# Designing a minibinder against a diguanylate cyclase

Target, a diguanylate cyclase from Planktothrix agardhii (possibly a single domain): MKKSSKSLILCDIDHFKIYNDTYGHQAGDHCLKAVAQAIRDMVRRPGDMVARYGGEEFVIVLPQTDAKGAMYIAESVRENINALALPFKTDKLPNRRVPIITISLGVATAIPGVDAINIETLFSATDQALYKAKRNGRDQVKLSSFLRFQY

Starting binder, 87 residues: MSLLRKILLLIIEVILEKDDDDDDDGDKDPVIVEVEEDGDTKTISAKLTPSILEEVKKKLKNYSVPIEVTTNGGRKYIKIIFRKKEQ

Co-folded model of the target and the binder:
Amino acid sequence: MKKSSKSLILCDIDHFKIYNDTYGHQAGDHCLKAVAQAIRDMVRRPGDMVARYGGEEFVIVLPQTDAKGAMYIAESVRENINALALPFKTDKLPNRRVPIITISLGVATAIPGVDAINIETLFSATDQALYKAKRNGRDQVKLSSFLRFQY
Amino acid sequence: MSLLRKILLLIIEVILEKDDDDDDDGDKDPVIVEVEEDGDTKTISAKLTPSILEEVKKKLKNYSVPIEVTTNGGRKYIKIIFRKKEQ
Repeated sequence: MKKSSKSLILCDIDHFKIYNDTYGHQAGDHCLKAVAQAIRDMVRRPGDMVARYGGEEFVIVLPQTDAKGAMYIAESVRENINALALPFKTDKLPNRRVPIITISLGVATAIPGVDAINIETLFSATDQALYKAKRNGRDQVKLSSFLRFQY
Repeated sequence: MSLLRKILLLIIEVILEKDDDDDDDGDKDPVIVEVEEDGDTKTISAKLTPSILEEVKKKLKNYSVPIEVTTNGGRKYIKIIFRKKEQ
């Protein structure tokens, strides 16, 4: 029985705690709804999953999707959210280039027959890629080198 | 380690292990999962296909959590409710 590649994407709204502190919870809820819809617009296949996790974090689950396809979806999500142009002005973030809501994303892919996969390992690899996206300046996608964590 | 994370990962695992979605043709939308907090209560609500719902319920038998299944607009939703602190 052949198994296909499977991918996870973890997303985090950049500086969302500051956004809530600045504009209040009602604005934050509106932002979460808009971001959730922008993600769902890019994740439409039966069998895919979108979940809000951790307040401002989202997970996208893509069965039968290799790294190239997952990166395409993650980048499309990032671009869709940027295109919303949700205003986010604050003096607390002087290093930001653009005064809008952005999102950071991490991607990991399990390759059938090559990776000894449990779900916790795949999730951890995805989380590490998200961390790198944030450390590298946010508003970007990073792909995990998942094979480096096998064997 | 939290029960919330364990259950979310369990749902993800079921979704990733599913190879056959032909027989779920009437369910054309992706799975949507919402996590809510209301005081001491945390809720995971998920719109699942019938085959995924059955497998999730089977795997959740080992947990002492209330599971509600409701219908909204002809679609089935699982609602998992956490009323106690997990750890």

The site centers on a target strand running from Met49 to Tyr53, with Val59 and Val61 alongside and Ile119 and Phe123 on a nearby helix. Arg40, Arg44 and Arg52 add positive charge. The binder lays its first helix across the hydrophobic residues and pairs its first strand with the target's.

All structures and outcomes here are computational predictions, with no experimental measurements behind them. Every swap is in the binder, and each variant is built on and compared with the running best, initially the starting design.

## Leucine 9 to phenylalanine, glutamate 13 to leucine, leucine 16 to isoleucine, glutamate 17 to alanine

This variant is predicted to bind worse. In the binder's helix, Phe9 adds contact with target Glu120, Leu13 still meets target Ile119, and Ala17 has no lasting partner. Ile16 keeps its packing but loses a backbone hydrogen bond to target Lys6. That loss may matter, though no swap is isolated.

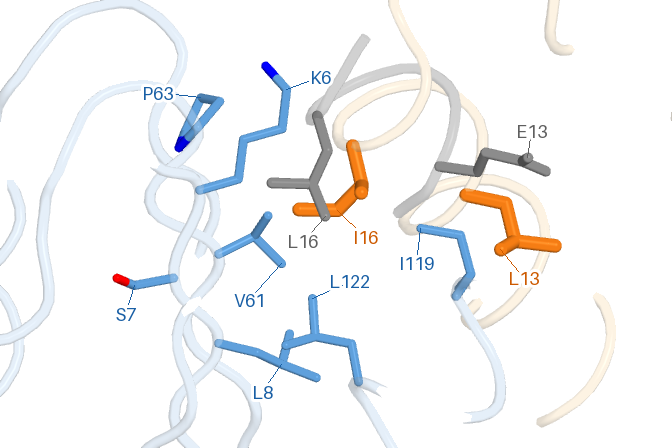
Leucine 16 to isoleucine and glutamate 13 to leucine near target Lys6, Val61 and Ile119, with old side chains gray, new ones orange and target residues blue. Dashes in these pictures mark polar contacts in a single prediction; the text goes by what most predictions agree on, which may be fewer bonds.

## Arginine 5 to tryptophan, aspartate 19 to leucine, lysine 28 to arginine

The modelled interaction gets weaker. Trp5 touches target Tyr53 as well as Phe123, while in the binder's loop Leu19 reaches target Gly47 and Pro63 and Arg28 rests against target Pro46. Binder Glu13 leaves target Ile119, but these mostly added contacts do not explain the decline.

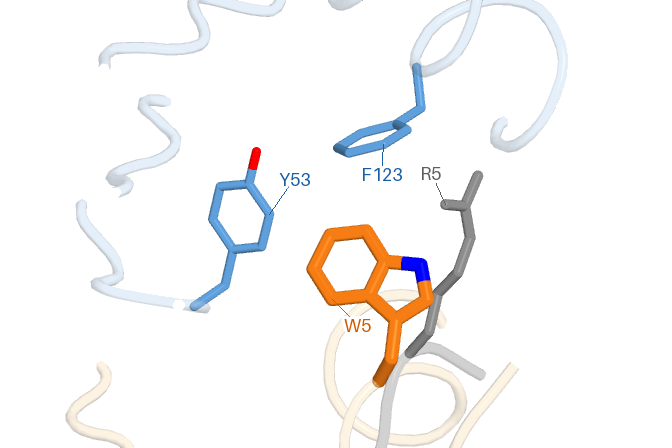
Arginine 5 to tryptophan beside target Tyr53 and Phe123.

## Glutamate 34 to leucine

This swap is predicted to be neutral. Glu34, on the binder's pairing strand, forms a salt bridge with target Arg52, which leucine only grazes. Binder Val35 gains a backbone-to-backbone hydrogen bond with that arginine, perhaps compensating. The starting design stays.

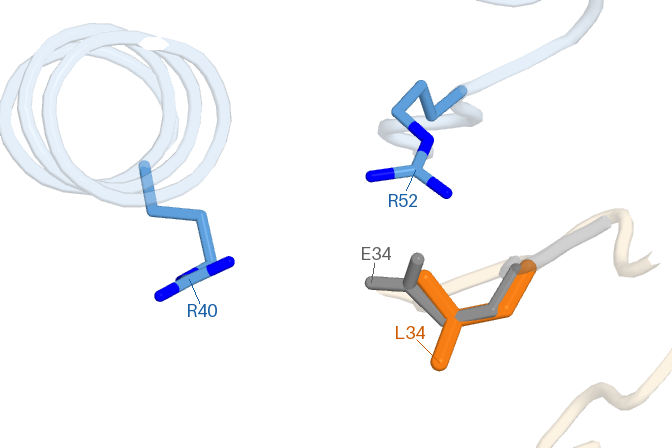
Glutamate 34 to leucine near target Arg40 and Arg52.

## Valine 35 to aspartate

The variant is predicted to bind better and becomes the running best. Val35 makes a backbone hydrogen bond to target Arg52, whereas Asp35 hardly meets it, and binder Ile32 gains contact with target Val50. A negative charge near arginine could help, but the contacts give no clear explanation.

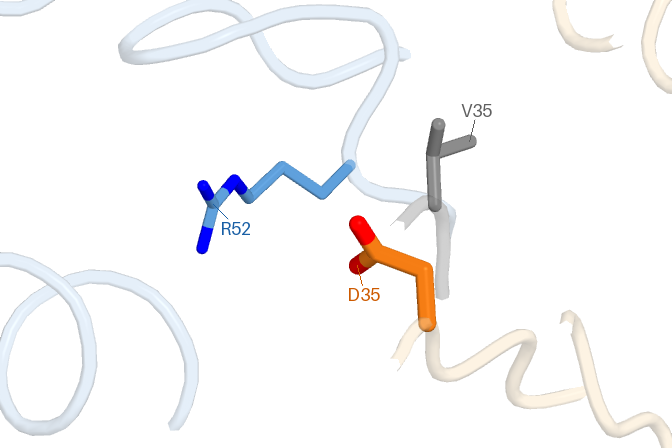
Valine 35 to aspartate beside target Arg52.

## Proline 30 to glutamate

The modelled interaction gets much weaker. Pro30, just before the binder's strand, sits against target Arg44 and Asp48; glutamate holds neither. The pose shifts, and binder Val31 loses its backbone pairing with target Asp48. Proline's rigid ring probably helps position the strand's entrance.

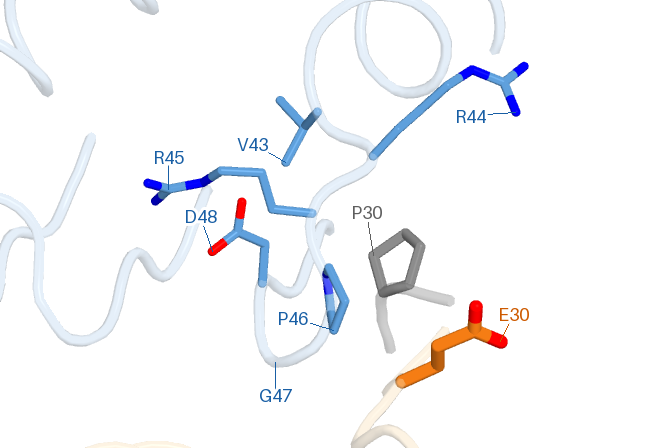
Proline 30 to glutamate beside the target loop from Val43 to Asp48.

## Aspartate 29 to serine, valine 31 to tryptophan, isoleucine 32 to threonine, valine 33 to alanine

Together these are predicted to be strongly deleterious. Trp31 still touches target Met49 but loses the backbone bonds to target Asp48 and Val50. Thr32 and Ala33 make only glancing contact, Ser29 has no steady partner, and the pose moves. Valine and isoleucine favor strand geometry, so replacing a run of them plausibly undoes the pairing.

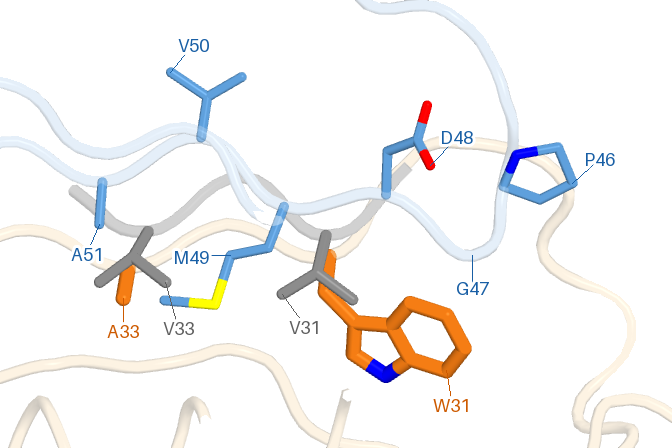
Valine 31 to tryptophan and valine 33 to alanine along target Asp48 to Ala51.

## Isoleucine 15 to valine, isoleucine 32 to tyrosine, serine 51 to asparagine

This variant is superior by the score, and all three swaps carry forward. Tyr32 keeps the packing with target Arg40 and Val50 and adds hydrogen bonds to the backbone of target Arg40 and Val43, which isoleucine's side chain cannot make. The smaller Val15 retains target Met49 but releases Pro63, and binder Asn51 is off the interface. Tyrosine is a plausible contributor, though untested alone.

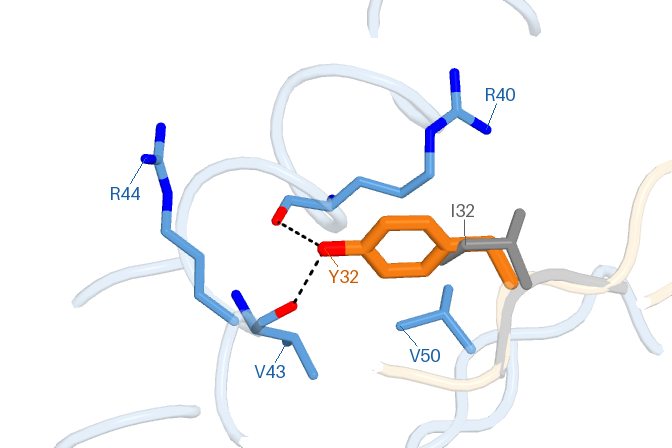
Isoleucine 32 to tyrosine among target Arg40, Val43, Arg44 and Val50.

## Valine 15 to isoleucine, tyrosine 32 to isoleucine, aspartate 35 to valine

Predicted binding is much worse. Ile15 touches more of the target, adding Val61 and Pro63, but Ile32 gives up the tyrosine's hydrogen bonds. Val35 also loses the salt bridge that Asp35 makes with target Arg52 in the running best. Either polar loss could contribute.

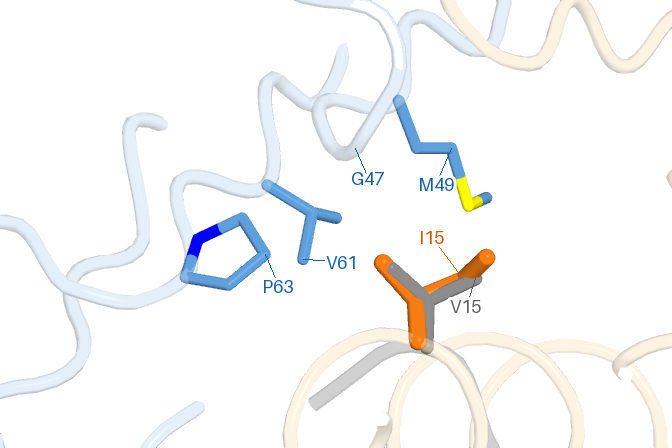
Valine 15 to isoleucine near target Met49, Val61 and Pro63.

## Leucine 8 to phenylalanine

The swap is far inferior by the score. Leu8, in the binder's helix, touches target Tyr53, and the larger ring also reaches target Ala51 and Val59. Meanwhile binder Arg5 loses its hydrogen bond to the target Tyr53 backbone and its salt bridge with target Glu57. In this setting, the ring seems to gain packing at its neighbors' expense.

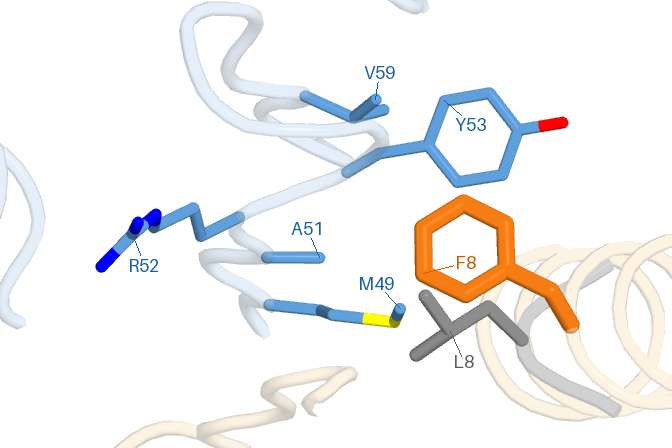
Leucine 8 to phenylalanine near target Ala51, Tyr53 and Val59.

## Arginine 5 to methionine, lysine 18 to arginine

The pair is predicted to be deleterious. Met5 lies against target Tyr53 and Phe123 but cannot reproduce arginine's hydrogen bond or salt bridge. Arg18, in the binder's loop, finds no stable partner. Binder Leu16 and Tyr32 also lose hydrogen bonds to the target.

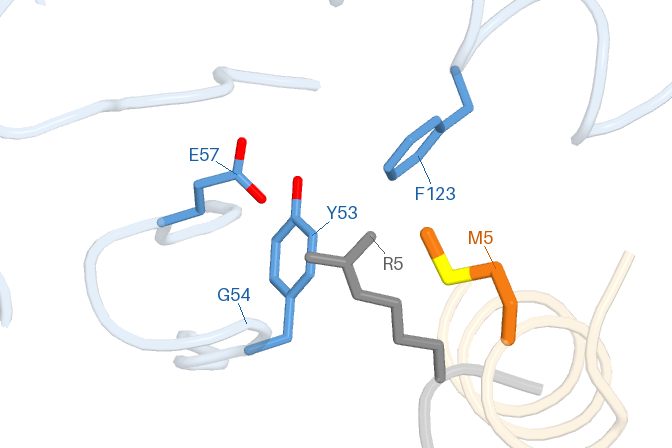
Arginine 5 to methionine near target Tyr53, Glu57 and Phe123.

## Lysine 18 to arginine, lysine 28 to proline, aspartate 29 to arginine, tyrosine 32 to histidine

Here the modelled interaction gets far weaker. The three loop positions have little target contact before or after. His32 merely brushes target Arg40, losing tyrosine's packing and hydrogen bonds. The shorter ring is a likely cause, although the loop swaps may contribute.

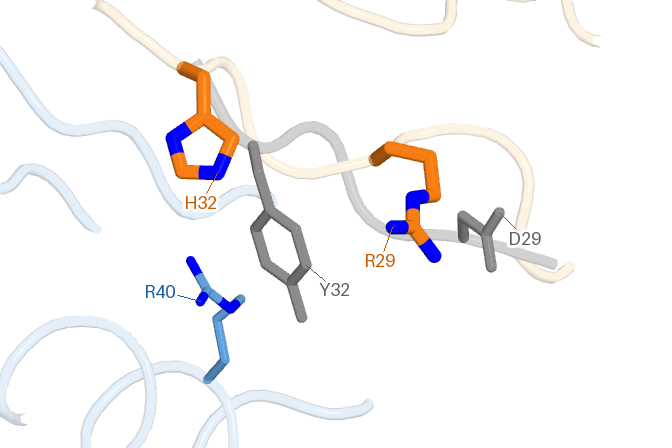
Tyrosine 32 to histidine and aspartate 29 to arginine, with target Arg40 drawn and the old binder superimposed on the new pose.

## Lysine 18 to arginine, aspartate 24 to phenylalanine

Predicted binding is about the same, so neither swap is kept. Arg18 skims target Lys6 as lysine does, and binder position 24 has no consistent contact with either side chain.

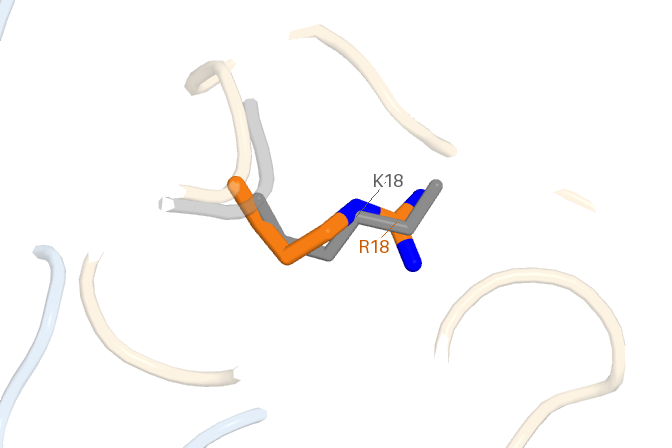
Lysine 18 to arginine, with no target residue close enough to draw.

## Arginine 5 to methionine

On its own, this swap is predicted to bind worse. Met5 again trades the polar links to target Tyr53 and Glu57 for contact with Phe123, and binder Leu16 and Tyr32 again lose hydrogen bonds. Methionine is thus enough to cause a decline, perhaps by changing how the whole binder sits.

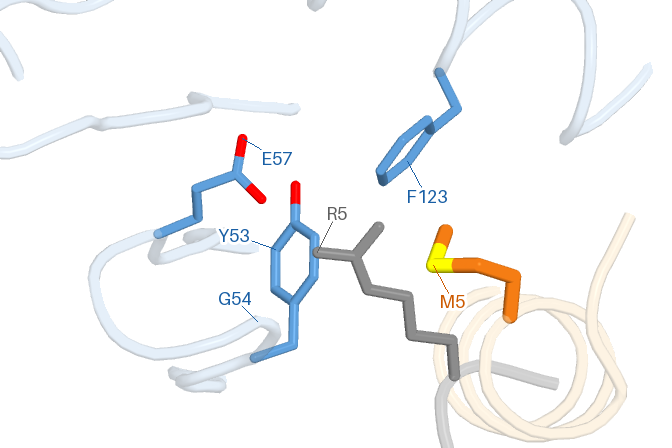
Arginine 5 to methionine with target Tyr53, Gly54, Glu57 and Phe123.

## Leucine 8 to phenylalanine, aspartate 20 to glutamate, aspartate 35 to valine, threonine 70 to serine

The modelled interaction gets stronger, making this the running best. Phe8 spreads over target Met49, Ala51, Tyr53 and Val59. Val35 exchanges the salt bridge for backbone pairing with target Arg52 and contact with Tyr53. Glu20 still touches target Gln64, and Ser70 is away from the interface.

Binder Arg5 again loses its polar links, now resting on target Phe123. Since Phe8 alone is predicted to be strongly deleterious, its effect depends on context. Phe8 and Val35 may suit each other around target Tyr53, but that pair is not isolated.

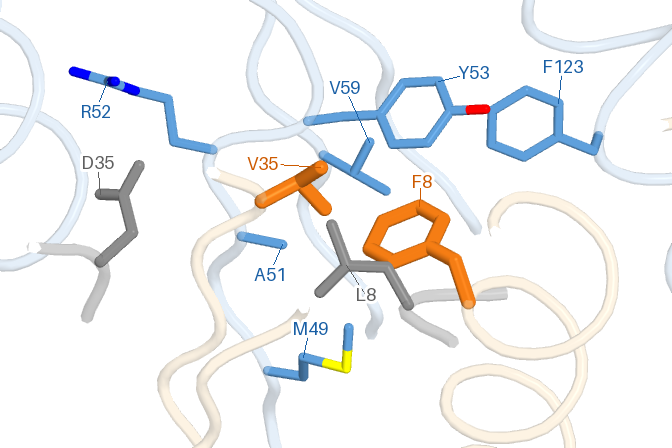
Leucine 8 to phenylalanine and aspartate 35 to valine around target Met49, Arg52, Tyr53 and Val59.

## Lysine 18 to arginine, aspartate 21 to glycine, aspartate 29 to arginine

These loop swaps are predicted to be neutral and are not kept. Arg18 gains a backbone hydrogen bond to target Gln64, while Gly21 stays clear of the target and Arg29 only grazes its Pro46.

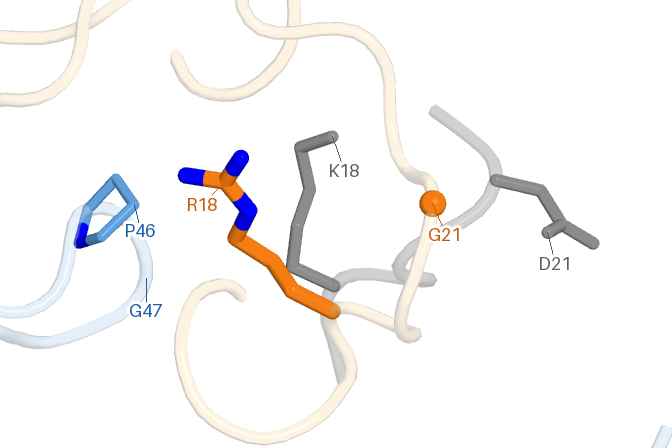
Lysine 18 to arginine and aspartate 21 to glycine, with target Pro46 and Gly47.

## Aspartate 24 to phenylalanine

The variant is level by the score, and the running best stands. Unlike aspartate, Phe24 settles against target Pro46 and Gly47, but this peripheral contact seems to add little.

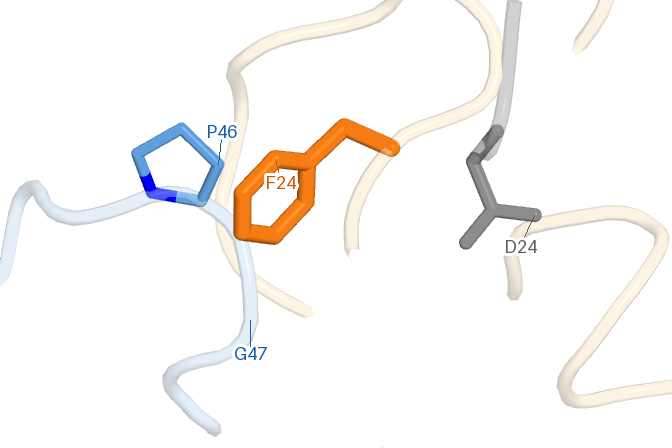
Aspartate 24 to phenylalanine beside target Pro46 and Gly47.

## Aspartate 24 to phenylalanine, lysine 84 to glutamate

This combination is predicted to be beneficial, and both swaps are kept. Neither position holds the target steadily before or after, so contacts do not explain the gain. Phe24 alone is neutral in the model, which points to Glu84, by itself or in combination.

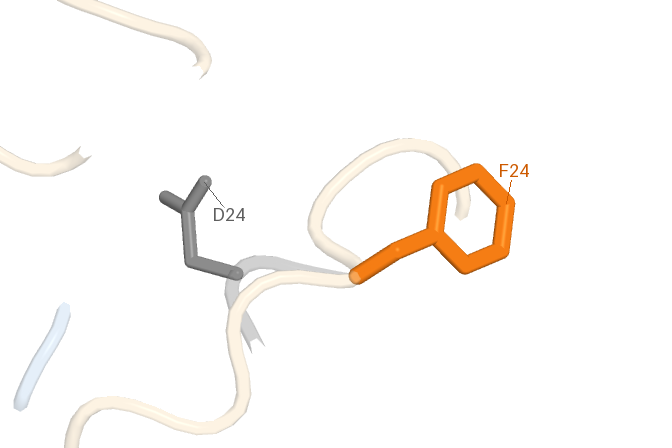
Aspartate 24 to phenylalanine, with no target residue within drawing range.

## The resulting design

That last variant is the overall best, predicted to bind far better than the start, with a confidently modelled interface. It carries Phe8, Val15, Glu20, Phe24, Tyr32, Asn51, Ser70 and Glu84, and position 35 is valine again.

Final sequence: MSLLRKIFLLIIEVVLEKDEDDDFDGDKDPVYVEVEEDGDTKTISAKLTPNILEEVKKKLKNYSVPIEVSTNGGRKYIKIIFREKEQ

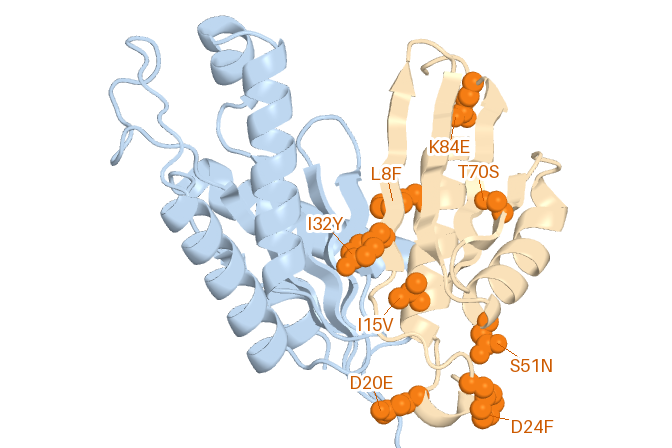
The final complex, with the target pale blue, the binder pale orange and side chains that differ from the start as orange spheres.

## What this target wants

The predictions favor a hydrophobic helix face, with binder Phe8, Leu9, Ile11, Ile12, Val15 and Leu16 covering target Met49, Val59, Val61, Ile119 and Phe123. Phenylalanine at binder position 8 is favored only in combination, and position 5 prefers arginine to methionine where tested.

They also favor a paired strand. Binder Pro30 leads into it, and valines 31, 33 and 35 bond to the backbone of target Asp48, Val50 and Arg52, though aspartate at 35 is preferred in an earlier setting. The favored designs have tyrosine at binder position 32, against target Arg40 and Val50, even though its hydrogen bonds are absent from the final model. The salt bridge from binder Glu34 appears dispensable in the starting design.

The predictions argue against replacing binder Pro30 with glutamate, rewriting the strand wholesale, or assuming that extra hydrophobic contact helps. New contacts from the binder's long loop bring little computed benefit on their own.